# Reshaping a nanobody's interface with FabZ

The target was the 3-hydroxyacyl-[acyl-carrier-protein] dehydratase FabZ, from Actinomycetes.

Target sequence: MTAYGIDRIKNTIPHRGEMLLVDRVTQVTPGESLTALKAVSGNEPCYTPLGQDAAAADYAYPTSLVIESWAQSAVLLSVWENPNPDVLAGKVELAGAINEVAFGVRVHPGDVLEHRVRLVKSVDETAILAGETYAAGREVLRISSFVVALRDVSELLPAPDRALSKV

Starting nanobody, numbered sequentially: EVQLVESGGGLVKPGGSLRLSCAASGFTVDGKSMFWFRQAPGKEREFVSAILFLDVIHYADSVKGRFTISRDNAKNSLYLQMNSLRAEDTAVYYCVTVLWEDEEFPTYWGQGTLVTVSS

Predicted complex (target, then binder):
Amino acid sequence: MTAYGIDRIKNTIPHRGEMLLVDRVTQVTPGESLTALKAVSGNEPCYTPLGQDAAAADYAYPTSLVIESWAQSAVLLSVWENPNPDVLAGKVELAGAINEVAFGVRVHPGDVLEHRVRLVKSVDETAILAGETYAAGREVLRISSFVVALRDVSELLPAPDRALSKV
Amino acid sequence: EVQLVESGGGLVKPGGSLRLSCAASGFTVDGKSMFWFRQAPGKEREFVSAILFLDVIHYADSVKGRFTISRDNAKNSLYLQMNSLRAEDTAVYYCVTVLWEDEEFPTYWGQGTLVTVSS
């Protein structure tokens, strides 16, 4: 079983700094499934506004960031064999729908998110992914489908003479 | 109906600042890939900046450090803060998004707002 660290992740997806929300890949079967980890720290940027009187419940990790962390893991699977670490040198990542999102237990500093991602369907450079997130064996998040595609920035330019049309 | 309406363009002296706004309707900007493009007189449209669906932000080299892209989900809007403006920044600026519709990724463009940087 081969684990991959932050160096491989940064060479696979373009997310950086405070927006890089995946720390390790613990399992990958290219074209099928991936498991990734995100450690939740007490120093996460989302906690910066909290004062010294904040209670433990105020440190719940935002569910929106759980979704983003899972989605980065889904992108890791979708581009594992064709890395896209630099958007302007590669392709832009386009999001389609995220469907049937269910939330489970809350997450706090000291927890480790375990994202499980499965490739449901892939046609050309469009992928549909599904999966779950766990913390200490308990379900945090479940997503039935997430659509992602890759396109060159040049493909976004309008065709000549399209003054009144929408695409 | 998807619409993108840009505003905030105008005449500014070199070294000045402008903030462009793009009001979106027909979809929510949260979690969408959104872009600024520009077209200078006599030139092709060119990429300026992007904020992608996972909040990955990119800038063209010519504007890096001077322009800042952001979105406001409560106002359903995209912004471009332009500082230290130069004559070569004179262009029509376009707000652009790509959405998932009917198993395709159609691209939507606003009508543009003119920025003129001149003494």

Nothing was tested at the bench, so every structure and binding effect here is a prediction.

## CDR3 and the target's strands

The first mutant carried F105->V and Y108->F, and it was predicted to bind more loosely than the starting design. The binder's F105 had lain across target strand residues L94, A95, G96, V147 and A149, while its Y108 had no lasting contact. Valine may have been too small to cover that patch, but the mutant could not be placed reliably.

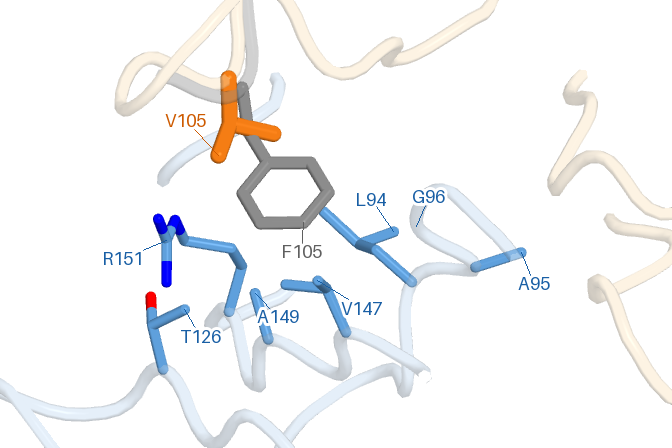
F105->V near target L94, G96 and V147, with the old side chain gray, the new one orange and target residues blue. The close-ups each come from a single predicted structure, whose polar contacts are dashed; the text goes by what most predictions agree on, which may be fewer bonds.

Next came G31->E and Y108->W, and predicted affinity stayed about level. Binder position 31 still only grazed target A95, and tryptophan at 108 found no steady partner. The binder's L52 lost its contact with target V87, and the starting design stayed.

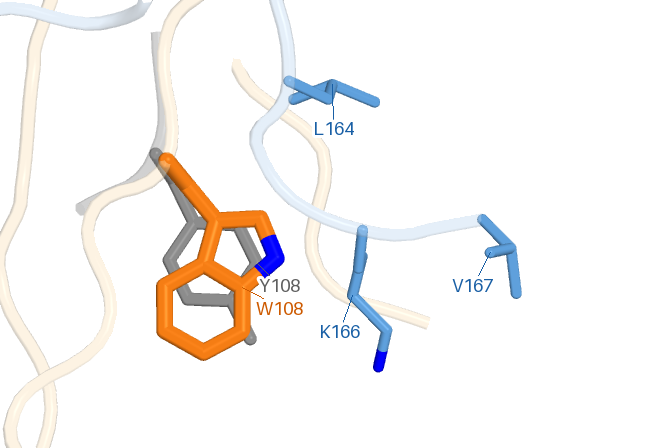
Y108->W with target L164, K166 and V167.

With D30->S and W100->Y in place, the modelled binder plausibly held on about as well, and neither was kept. Binder position 30 remained out of steady contact, and L52 again lost target V87. Tyrosine covered target G96 and V147 as tryptophan had, trading T126 for A97, so a smaller ring seemed sufficient.

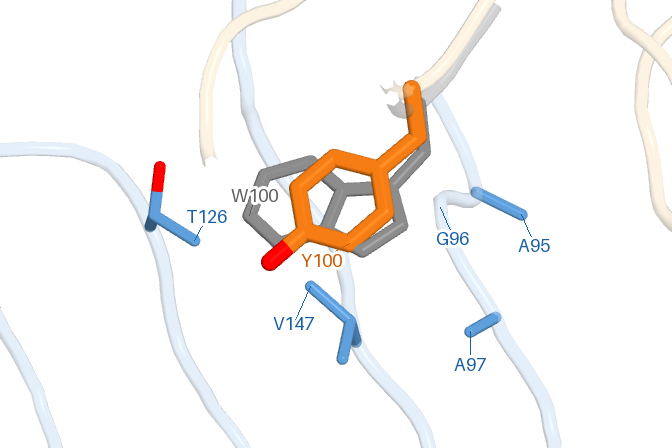
W100->Y beside target G96, A97, T126 and V147.

Pairing F105->Y with T107->S gave a looser predicted binder than the start, with no dependable pose. The binder's T107 had only brushed target L156, whereas its F105 covered a largely nonpolar patch. Burying a tyrosine hydroxyl there could be costly, though the two mutations were not separated.

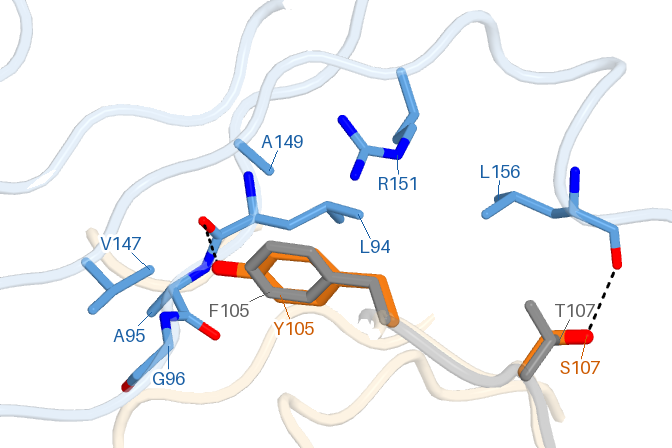
F105->Y and T107->S near target L94, V147 and L156.

## The target's tail and the CDR1 and CDR2 contacts

Then came H58->N and P106->Y, and predicted affinity improved. Asparagine kept histidine's contact with target V87. Proline had had no steady partner, but tyrosine rested against L164 and K166 in the target's C-terminal tail. The binder's E104 also gained a salt bridge to target K166, and its F105 a backbone hydrogen bond to target V167. Engaging the tail probably helped, and this mutant became the best design so far.

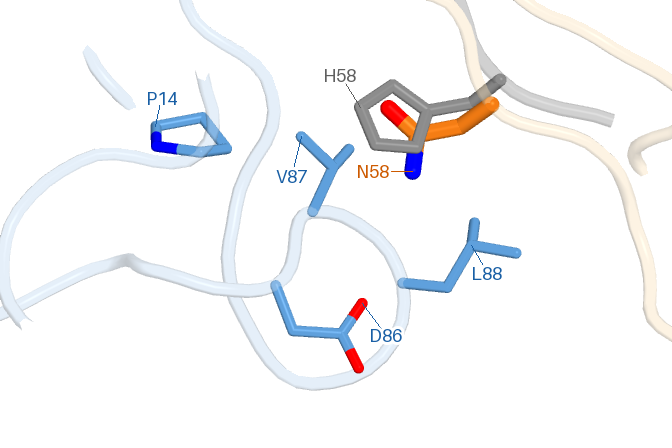
H58->N beside target D86, V87 and L88.

With S33->A and D55->G added, predicted binding was about the same, so neither was retained. Alanine gave up serine's hydrogen bond to the backbone of target E93, while glycine removed a negative charge near target E68. The lost bond and relieved repulsion may have cancelled, or both may have mattered little.

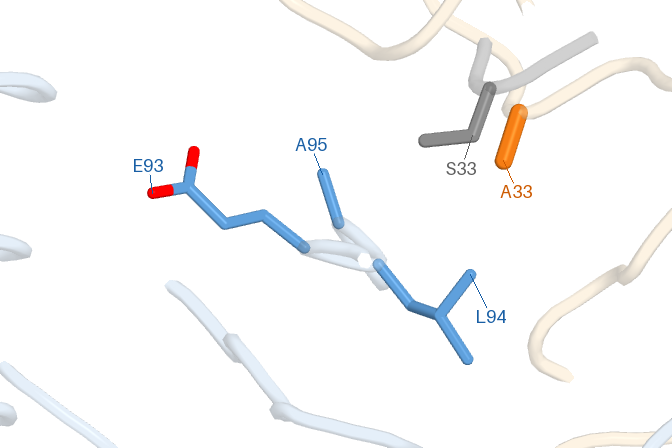
S33->A beside target E93, L94 and A95.

The mutant combining S33->I and F53->N was predicted to bind more loosely than the best design so far. The binder's F53 had nestled against target E93, L94, A95, F146 and V148. No reliable pose emerged, but small, polar asparagine seemed a poor substitute there, and isoleucine lacked serine's hydrogen-bonding hydroxyl.

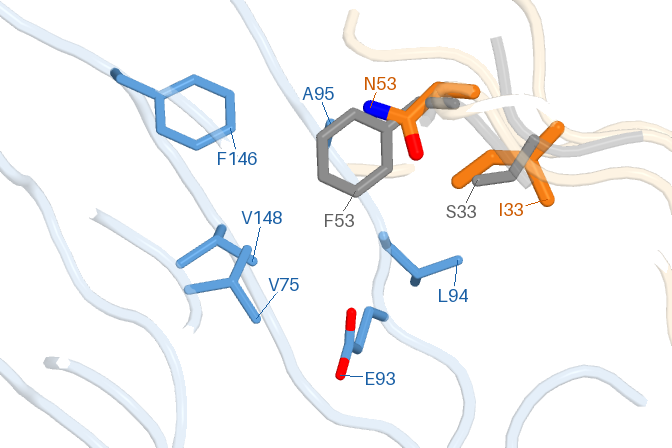
F53->N and S33->I near target E93, L94, F146 and V148.

L54->V and F105->V followed, and predicted affinity fell sharply. The binder's L54 had reached target H15 and helix residues E68, A71 and Q72, while its F105 had linked the strands and tail. Shortening both probably weakened separate anchors, although the mutant's placement was uncertain.

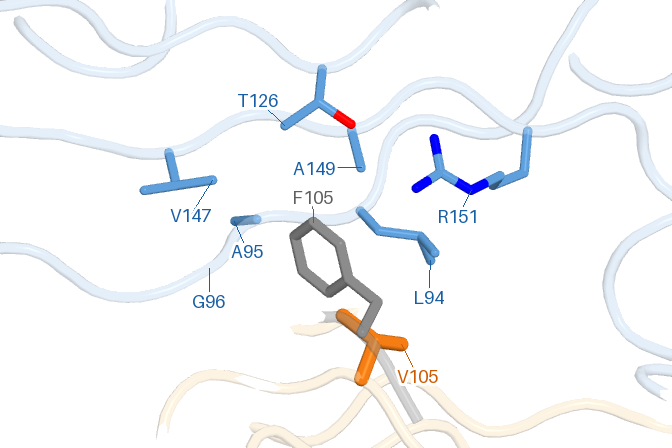
F105->V against target L94, A95, G96, V147 and A149.

With V56->Y and V98->I, the binder was expected to hold less well. Tyrosine kept target P14 and H15 and added V87, while isoleucine kept target L94 and L156. These contacts did not explain the decline.

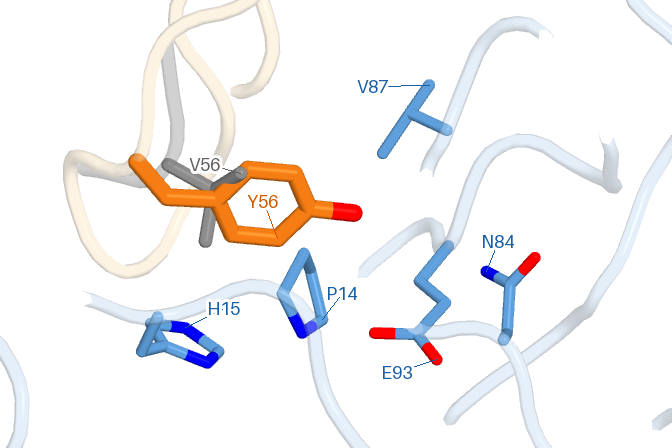
V56->Y near target P14, H15 and V87.

Combining S33->Q with W100->Y produced a tighter predicted binder, which became the best design so far. Glutamine leaned on target L94 and hydrogen-bonded to the backbone of A95, replacing serine's bond to E93. Tyrosine kept target G96, A97 and V147, while the binder's F35 lost target V92. Since W100->Y had made little difference in its earlier pairing, glutamine's longer reach may have contributed, but it was never tested alone.

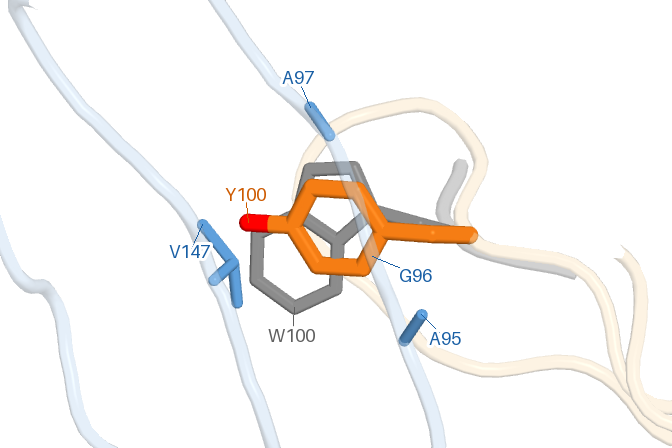
W100->Y beside target G96, A97 and V147.

## CDR2 along the target's helix and loops

Next were L54->R and F105->M, and computed affinity dropped steeply. Of leucine's target partners, arginine retained only E68, while methionine held just target L94 and A149 from phenylalanine's patch. The binder's V56 and V98 also lost target P14 and L156, respectively. A positive charge beside the target's glutamate apparently could not make up for so much lost packing.

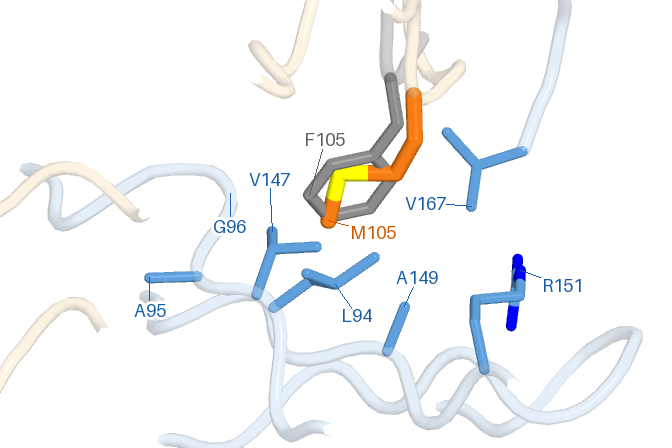
F105->M near target L94, V147 and A149.

With L52->V and Y108->G in place, the modelled binder plausibly bound worse. Leucine had touched target V87 and V92, whereas valine merely skimmed E68, and glycine only grazed target A163 and L164. Despite some new contacts elsewhere, the binder's L54 lost target H15 and its V56 lost target P14, suggesting that CDR2 had shifted.

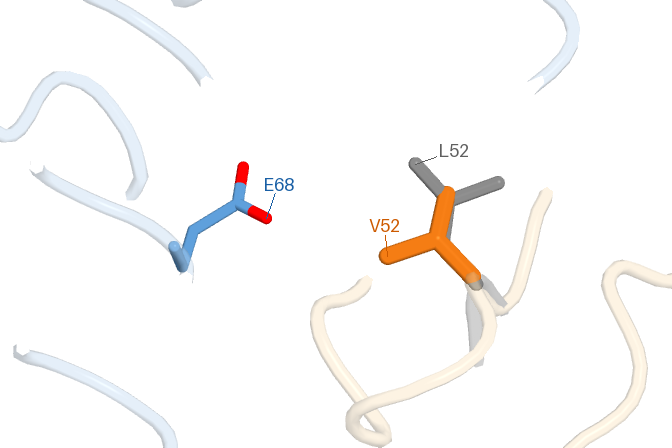
L52->V near target E68, with the old binder laid onto the new pose.

The Q33->A and N58->K mutant was predicted to bind about as tightly as the best design so far, and was not kept. Alanine lost the hydrogen bond to target A95, while lysine preserved the contact with target V87. Either that bond was dispensable or something compensated, perhaps the binder's F35 regaining target V92.

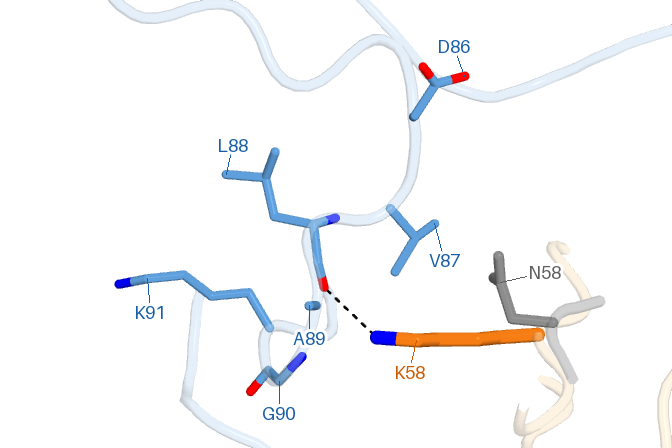
N58->K beside target D86, V87 and L88.

Then came L54->K and F105->N, and predicted affinity was far lower. Leucine had sat against target H15, E68, A71 and Q72, and phenylalanine across the strands. Swapping these hydrophobic side chains for charged and polar ones probably undermined both sites, though no trustworthy pose was found.

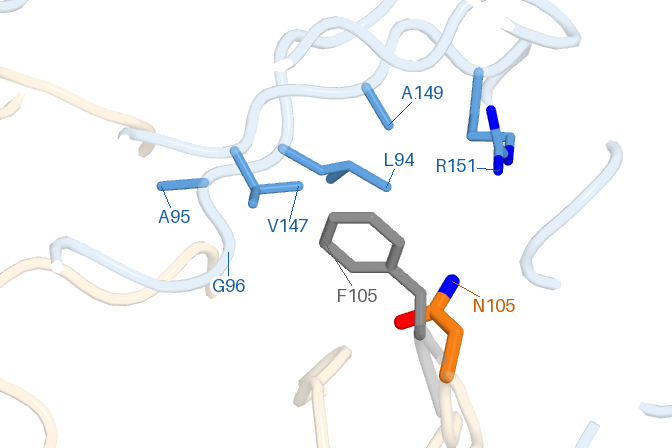
F105->N near target L94, V147 and A149, with the mutant laid onto the earlier design's pose.

## Around target L156

With N58->L and T107->V in place, the binder was predicted to bind better. Leucine extended asparagine's contact with target V87 to L88. Valine kept threonine's contact with target L156, added V167 and formed a backbone-to-backbone hydrogen bond with target S165. Both put nonpolar side chains beside hydrophobic target residues, which probably suited those surfaces, and both were carried forward.

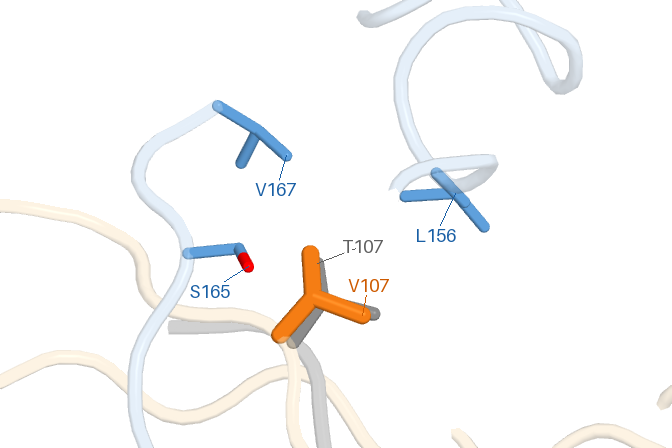
T107->V beside target L156, S165 and V167.

Pairing L54->D with V107->Q gave a looser predicted binder than the best design so far. It adopted a different pose, in which aspartate hydrogen-bonded to target T63, away from leucine's partners H15, E68, A71 and Q72. Glutamine lost valine's hold on target L156 and the tail. Repulsion from target E68 and the loss of nonpolar packing could both have contributed.

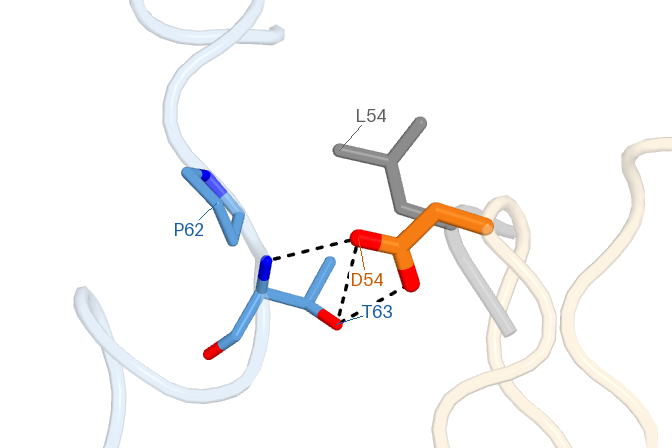
L54->D near target P62 and T63, with the old binder laid onto the new pose.

F35->N and L54->K followed, and computed affinity worsened greatly. The binder's F35 had rested on target L156, and its L54 against the helix around target A71. The mutant could not be positioned with confidence, but asparagine and lysine were probably poor replacements for that hydrophobic packing.

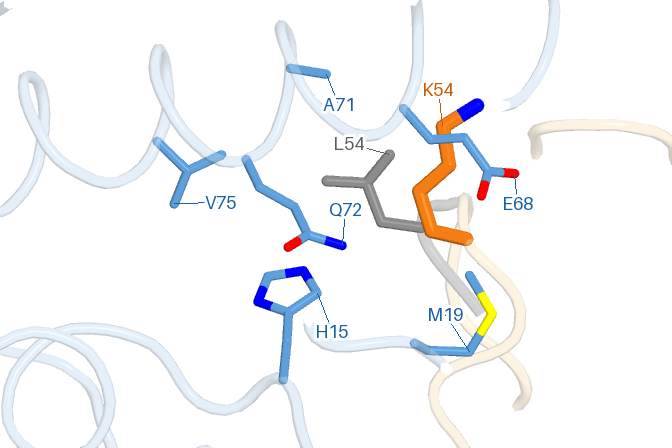
L54->K near target H15, E68, A71 and Q72, with the mutant laid onto the earlier design's pose.

With Q33->I and F35->Y, the binder was expected to bind far worse, and its pose was uncertain. Isoleucine could not make glutamine's hydrogen bond to target A95, but alanine had been tolerated without it. Crowding by the branched isoleucine, or a tyrosine hydroxyl where phenylalanine had met target L156, seemed likelier causes.

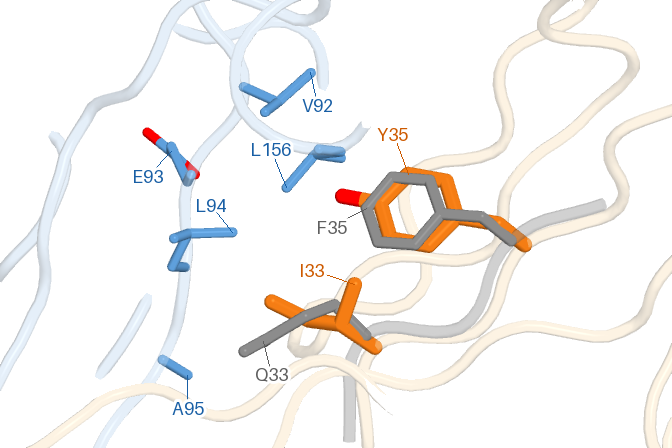
Q33->I and F35->Y near target V92, L94, A95 and L156.

## The whole interface

The best design overall carried S33->Q, H58->L, W100->Y, P106->Y and T107->V. It was predicted to bind far better than the start, with moderate confidence in the modelled interface.

Final nanobody: EVQLVESGGGLVKPGGSLRLSCAASGFTVDGKQMFWFRQAPGKEREFVSAILFLDVILYADSVKGRFTISRDNAKNSLYLQMNSLRAEDTAVYYCVTVLYEDEEFYVYWGQGTLVTVSS

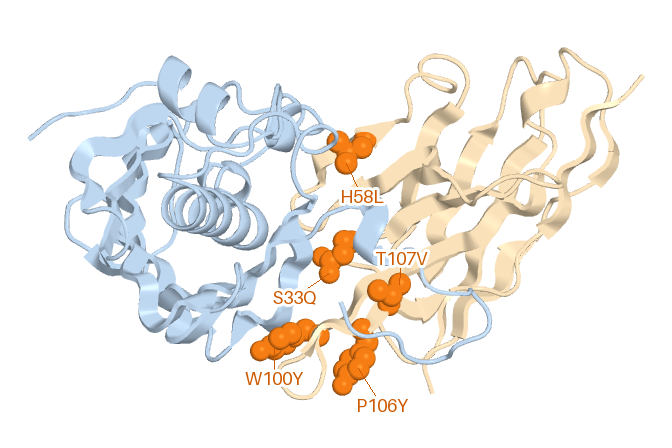
The final complex, with the target pale blue, the binder pale orange and side chains that differ from the start as orange spheres.

The predictions favored keeping the binder's hydrophobic anchors: F105 and F53 on the target's strands, L54 against the helix around target A71, and F35 on target L156. They also favored an aromatic ring at binder position 100, leucine at 58 beside target V87 and L88, and Y106 and V107 along the target's tail, with the binder's E104 paired to target K166. Binder position 33 suited glutamine or a small residue.

The predictions argued against shortened or charged side chains at binder position 54, every replacement tried at 105, isoleucine at 33, and polar groups at 35 or 53. Because mutations always came in pairs, each of these single-position preferences remained an inference.